User: The target is an AraC family transcriptional regulator from Pseudomonas.

Target sequence: MENEHQDSAQRSAPAVTGGLAPWRLELVKQQILTDLSKKISVPELAQSCALSRSHFSRAFKRSTGMSPQDWIRHQRIAQAQQLIQHSSLTLTQISAECGFFDQAHFSHMFTKTAGTNPAIWRFQALAAVVA

Starting nanobody, numbered sequentially along its chain: QVQLQESGGGLVQAGGSLRLSCAASGNTSSIDYTGWYRQAPGKEREFVAGIDGDSTFYADSVKGRFTISRDNAKNTVYLQMNSLKPEDTAVYYCAAWSDYTGASYWGQGTQVTVSS

Co-folded model of the target and the binder:
């Protein structure tokens, strides 16, 4: 009797053949996004879905277009961009907050994904606001 | 689990070369990042060179002199060190990290001594 405010439009998103059910995909994404600074174990995510590691990775890729590892890395970079734009954290602090091995690793992976290093990227983001 | 073993250190005269190896064993297929770090006596450990996939990157102090590379068939990452300076004297460590498991691993280190 207490389930009268469910959002059925969100829950009715179409499933991808061979992928994760939409509700399970959203739970896995939420589980990952809860704290990107922590170690994220794809084998443990697979266990939570009662799937083998290879089956989970394949289903996740069919649902999202990328492997769980690539998806997590993209989310870490996206979080780093948000922290650069909206906080006063140092690049060392952002690296730790986003779960990279260290600042050298973070700066390299950020540059590979964003096209410029984090310091230049921050400058460009600030310049766009001022103009 | 992953275990890392460094080798190839030793005593070399300034201007000389050494090649360090970081051999990985265990669940090595999950390793995404491998890096070389060094620690001189009384100093903090510092980054030297890293490799993630086919991408390589270096500390400014070693650019143009050191080259990191990987042989996936041997599960080994190398650090070719040329034009060595006394300032390069340190214990060199390799570290590995997996995006897949979130785990990190360190070797026990290999001593490099560059005499003037």
């Amino acid at each position: 009797m207490e389930n009268e405010h469910q959002d059925s439009a969100q829950r009715s998103a179409p499933a991808v053949t061979g992928g994760l059910a939409p509700w399970r995909l959203e739970l896995v994404k939420q589980q990952i996004l809860t704290d990107l600074s922590k170690k994220i174990s794809v084998p443990e995510l697979a266990q939570s879905c009662a799937l083998s590691r290879s089956h989970f990775s394949r289903a996740f890729k069919r649902s999202t277009g990328m492997s769980p590892q690539d998806w997590i890395r993209h989310q870490r970079i996206a979080q780093a961009q948000q922290l650069i734009q909206h906080s006063s954290l140092t690049l060392t602090q952002i690296s730790a907050e986003c779960g990279f091995f260290d600042q050298a690793h973070f700066s390299h992976m950020f540059t590979k994904t964003a096209g410029t290093n984090p310091a230049i990227w921050r400058f460009q983001a600030l310049a766009a606001v001022v103009a | 689990q992953v275990q890392l073993q460094e080798s190839g250190g030793g005593l070399v005269q300034a201007g000389g070369s050494l090649r360090l190896s970081c051999a990985a064993s265990g669940n090595t297929s999950s390793i995404d990042y491998t890096g070389w770090y060094r620690q001189a006596p009384g100093k903090e450990r510092e980054f030297v060179a890293g490799i993630d996939g086919d991408s390589t990157f270096y500390a400014d102090s070693v650019k143009g002199r050191f080259t990191i590379s990987r042989d996936n068939a041997k599960n080994t990452v190398y650090l070719q060190m040329n034009s060595l300076k006394p300032e390069d004297t340190a214990v060199y460590y390799c570290a590995a990290w997996s995006d897949y498991t979130g785990a990190s691993y360190w070797g026990q280190g290999t001593q490099v001594t560059v005499s003037s």

Expert: All structures and binding effects described here are computed predictions, not laboratory measurements.

User: The first step is D52S, in the binder's CDR2. What happens?

Expert: The variant is predicted to bind worse. D52 forms a salt bridge with target R73, hydrogen-bonds to H105 and rests against M109. With serine, the binder has no reliable placement, possibly because a short, neutral side chain cannot replace that charge pairing.

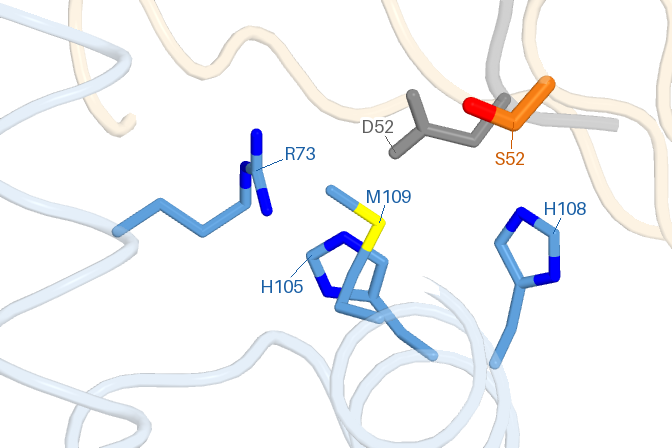
D52S, with the old side chain in gray, the new one in orange, and target R73, H105, H108 and M109 in blue. Only one of the repeated predictions is pictured each time, with dashes for its possible hydrogen bonds; some don't hold up in repeat predictions, and the text doesn't count them.

User: What about A95G, at the base of CDR3?

Expert: It is predicted to be strongly deleterious. The alanine methyl touches target F101, as do binder Y33, Y37, W97, S104 and W106. Glycine leaves the docking uncertain, perhaps by opening a gap beside that ring or loosening the backbone.

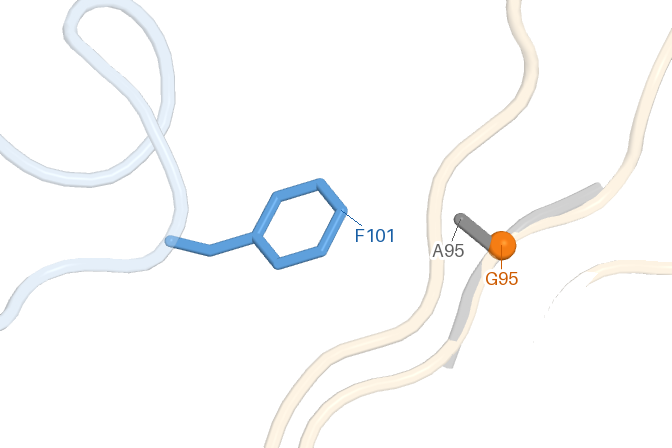
A95G, overlaid on the parent's pose, with target F101.

User: And S104F, further along CDR3?

Expert: Predicted binding is much worse. The small serine lies against target F101, and no dependable arrangement emerges with phenylalanine. Aromatic rings often pair well, but there is probably no room for another here.

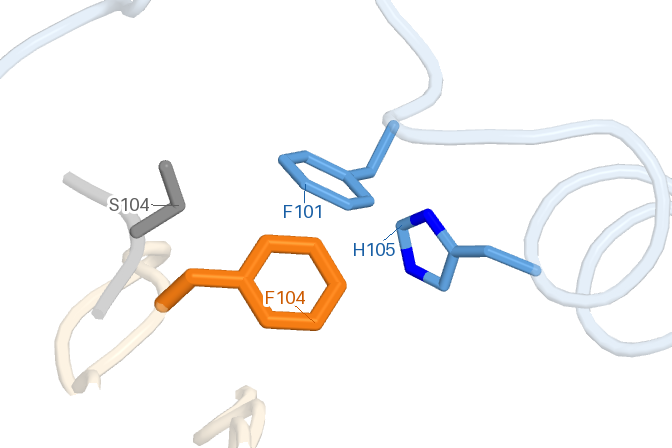
S104F with target F101 and H105.

User: How does T101Y in CDR3 fare?

Expert: It is predicted to be beneficial, and it joins the parent sequence. Threonine only grazes target K39, I40 and S41, whereas tyrosine lies against P43 and hydrogen-bonds to R53. Proline is a good partner for an aromatic ring, and the new contacts apparently outweigh the loss of binder D99's salt bridge with target R76.

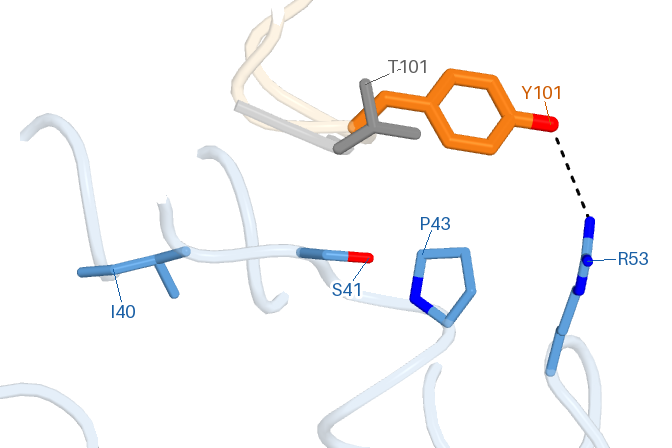
T101Y with target I40, S41, P43 and R53.

User: What does Y33W do in CDR1?

Expert: This variant is predicted to bind better and becomes the parent sequence. Tyrosine contacts target F101 and H105, while tryptophan spans A104, H105 and H108. Binder F57 also gains contact with target S107. Broader coverage of this helix may explain the improvement, which comes even though binder Y101 loses its hydrogen bond to target R53.

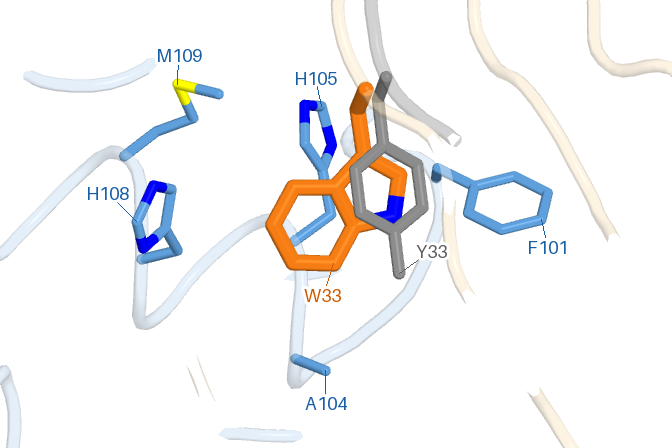
Y33W with target F101, A104, H105, H108 and M109.

User: What is the effect of D99N in CDR3?

Expert: The mutation is predicted to be highly deleterious. D99 touches target Q69 and forms a salt bridge with R73. Asparagine stays against Q69 and adds hydrogen bonds to that residue's backbone and to target R76, but loses the salt bridge. Since the side chains are similar in size, negative charge seems to be what matters beside these arginines.

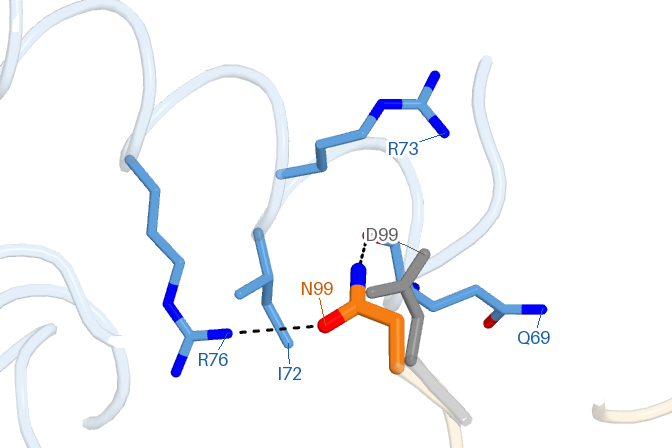
D99N with target Q69, I72, R73 and R76.

User: The next step is F57I/A103S, in CDR2 and CDR3. How does it compare?

Expert: The pair is predicted to bind better, and both mutations are carried forward. F57 contacts target A104, S107 and H108, but isoleucine keeps only H108. A103 has no consistent partner, and serine just brushes target K39. These contacts do not explain the gain, and neither mutation can be credited alone.

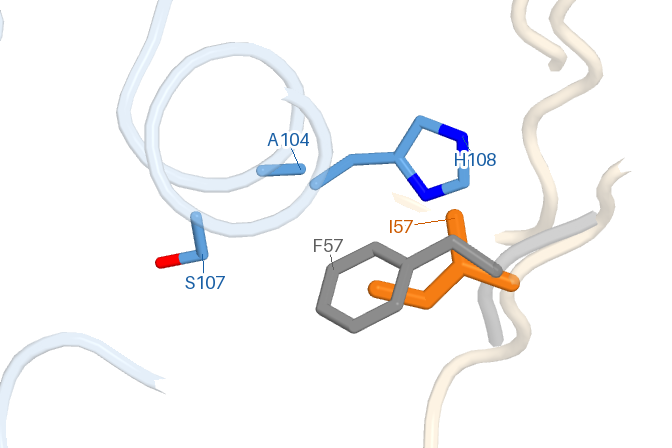
F57I with target A104, S107 and H108.

User: And Y100F/S104T, both in CDR3?

Expert: Together they are predicted to bind far worse. Binder residue 100 keeps its backbone hydrogen bond with target V42 and its packing against V42 and P43, but trades Q69 for R53. T104 touches target F101 just as serine does. The missing tyrosine hydroxyl or crowding by threonine's extra methyl could be responsible, and this step cannot separate them.

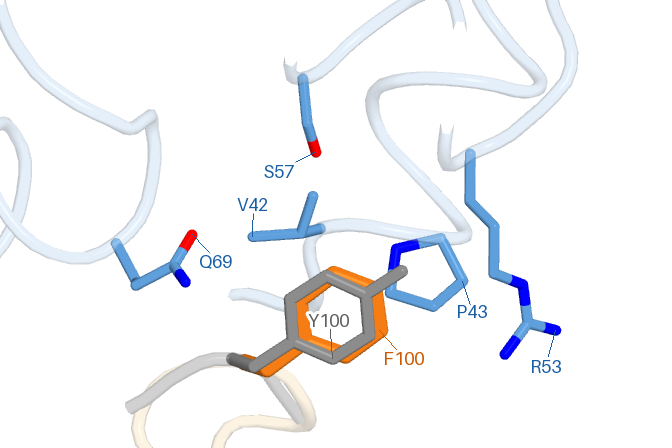
Y100F with target V42, P43, R53, S57 and Q69.

User: What happens with Y101G?

Expert: The prediction is much worse binding. Glycine removes the ring that meets target P43, and the complex can no longer be modelled with confidence. Lost packing and a floppier CDR3 are both plausible causes.

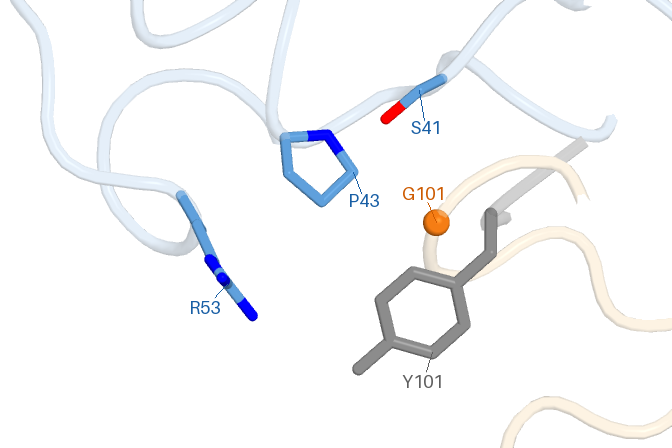
Y101G, overlaid on the parent's pose, with target S41, P43 and R53.

User: How about S55R/G102N, in CDR2 and CDR3?

Expert: This combination is predicted to be strongly deleterious. Arginine replaces serine's hydrogen bond to target H108 with packing against H108 and K112. G102 only skims target K39 and I40, while asparagine presses against K39, I40 and S41 and hydrogen-bonds to R76 and the backbones of K38 and I40. The added contacts do not account for the result. Arginine may be repelled by target K112, or CDR3 may need glycine's backbone freedom.

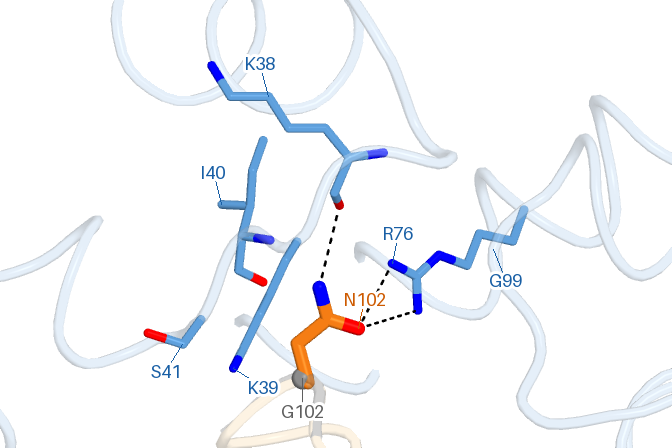
G102N with target K38, K39, I40, S41, R76 and G99.

User: What does Y101R/S104T give?

Expert: It is predicted to bind far worse. Arginine gives up tyrosine's contact with target P43 and brings a positive charge near R53, which suggests repulsion. T104 still touches target F101, but it also appears in Y100F/S104T, so it may contribute to both declines.

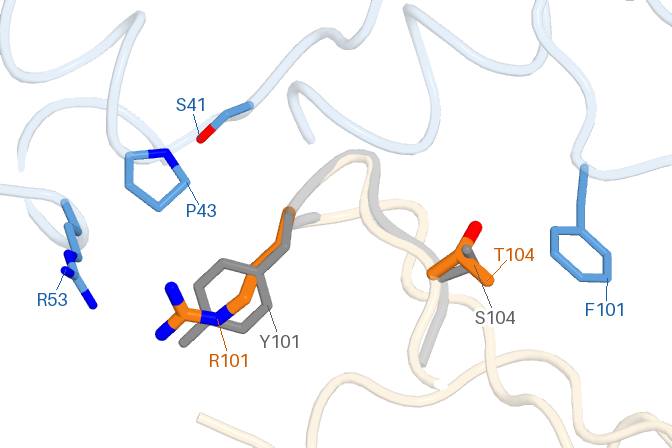
Y101R/S104T with target S41, P43, R53 and F101.

User: And S55T alone?

Expert: That is predicted to be neutral, so the parent sequence keeps serine. The hydrogen bond to target H108 becomes a packing contact, and binder D52 loses touch with target M109. That particular hydrogen bond therefore seems dispensable.

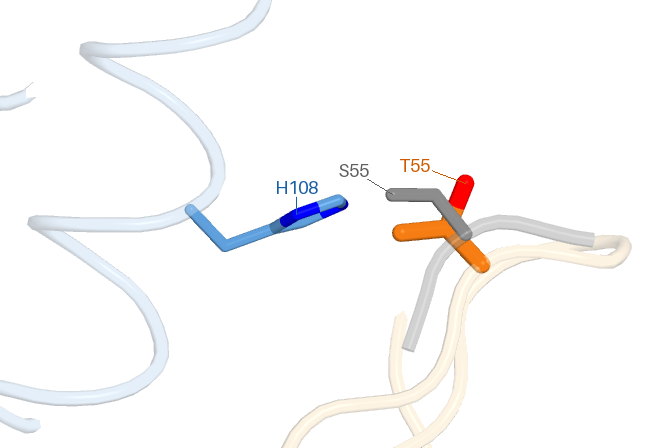
S55T with target H108.

User: What comes of D99E/Y101P in CDR3?

Expert: Much worse binding is predicted. In the parent sequence, D99 engages target Q69 and R73, and Y101 meets target P43. The variant has no trustworthy placement to compare. Glutamate keeps the charge but may reach too far, while proline removes the aromatic ring and constrains the backbone. Either could disturb the loop.

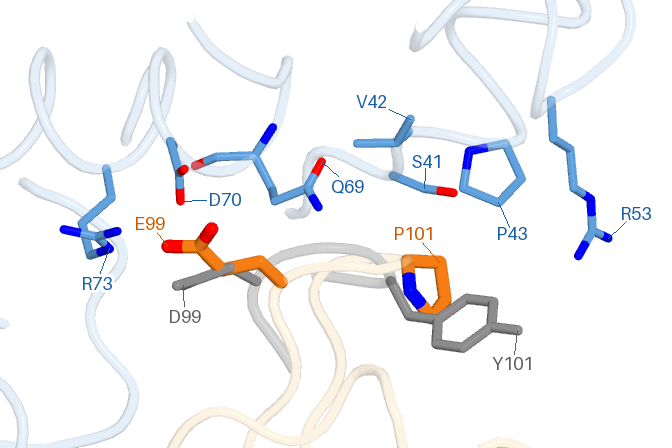
D99E/Y101P, overlaid on the parent's pose, with target S41, V42, P43, R53, Q69, D70 and R73.

User: How does S103Q in CDR3 do?

Expert: Predicted binding is about the same, and serine stays. Glutamine turns a glancing contact with target K39 into a hydrogen bond. Such bonds between flexible side chains often gain little over bonds to water, which may apply here.

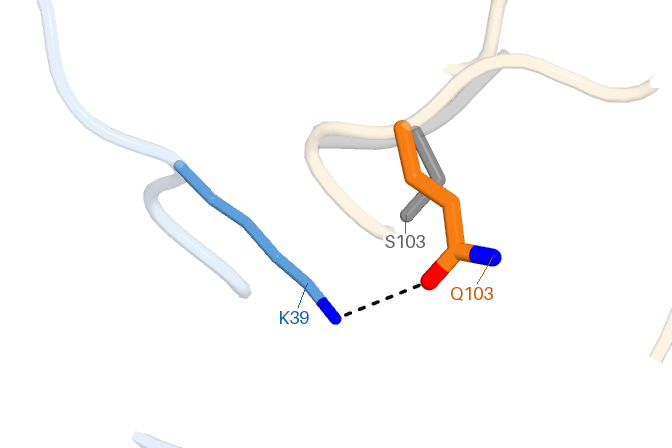
S103Q with target K39.

User: What about T56K in CDR2?

Expert: It is predicted to be neutral and is not kept. Threonine scarcely reaches target H108, and lysine finds no lasting partner, so this position appears peripheral.

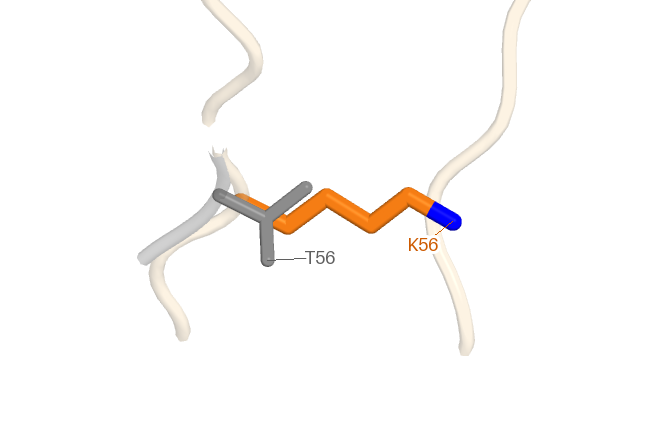
T56K, with no target residue near enough to draw.

User: Which design is best overall, and what does this target want from a binder?

Expert: The best carries Y33W/F57I/T101Y/A103S. It is predicted to bind far better than the starting nanobody, with a confidently modelled interface.

Its sequence is: QVQLQESGGGLVQAGGSLRLSCAASGNTSSIDWTGWYRQAPGKEREFVAGIDGDSTIYADSVKGRFTISRDNAKNTVYLQMNSLKPEDTAVYYCAAWSDYYGSSYWGQGTQVTVSS

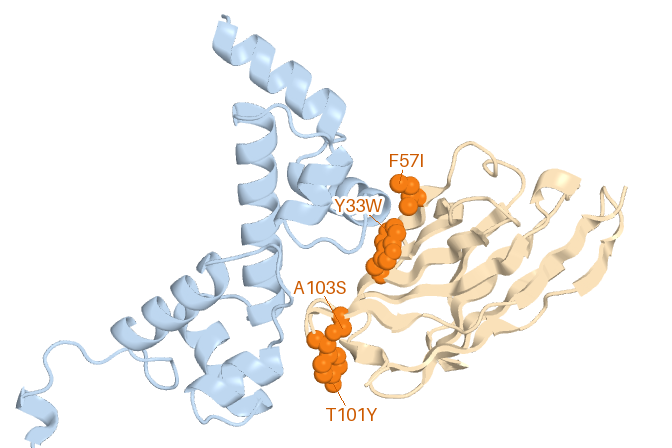
The whole final complex, with the target pale blue, the binder pale orange and side chains that differ from the start as orange spheres.

The predictions favor a snug pocket around target F101, built from the binder's aromatic Y37, W97 and W106 and small A95 and S104. Nearby, binder Y37 hydrogen-bonds to target D102, and binder F47 meets target A104. The target helix bearing A104, H105, H108 and M109 suits a broad ring at binder position 33, with I57 and a small serine or threonine at 55 alongside.

They also favor aspartates at binder positions 99 and 52. In the final model D99 pairs with target R73, while D52 pairs with target K112 instead of its initial partner, R73. Binder Y100 and Y101 provide aromatic cover for target V42 and P43, with Y100 adding a backbone hydrogen bond.

On the binder, the predictions argue against neutralizing either aspartate, placing glycine at 95 or 101, or adding bulk at 104. Arginine near target R53 or K112 is also suspect, although that evidence comes only from paired mutations. Binder positions 56 and 103 look more tolerant, and extra hydrogen bonds alone do not ensure better predicted binding.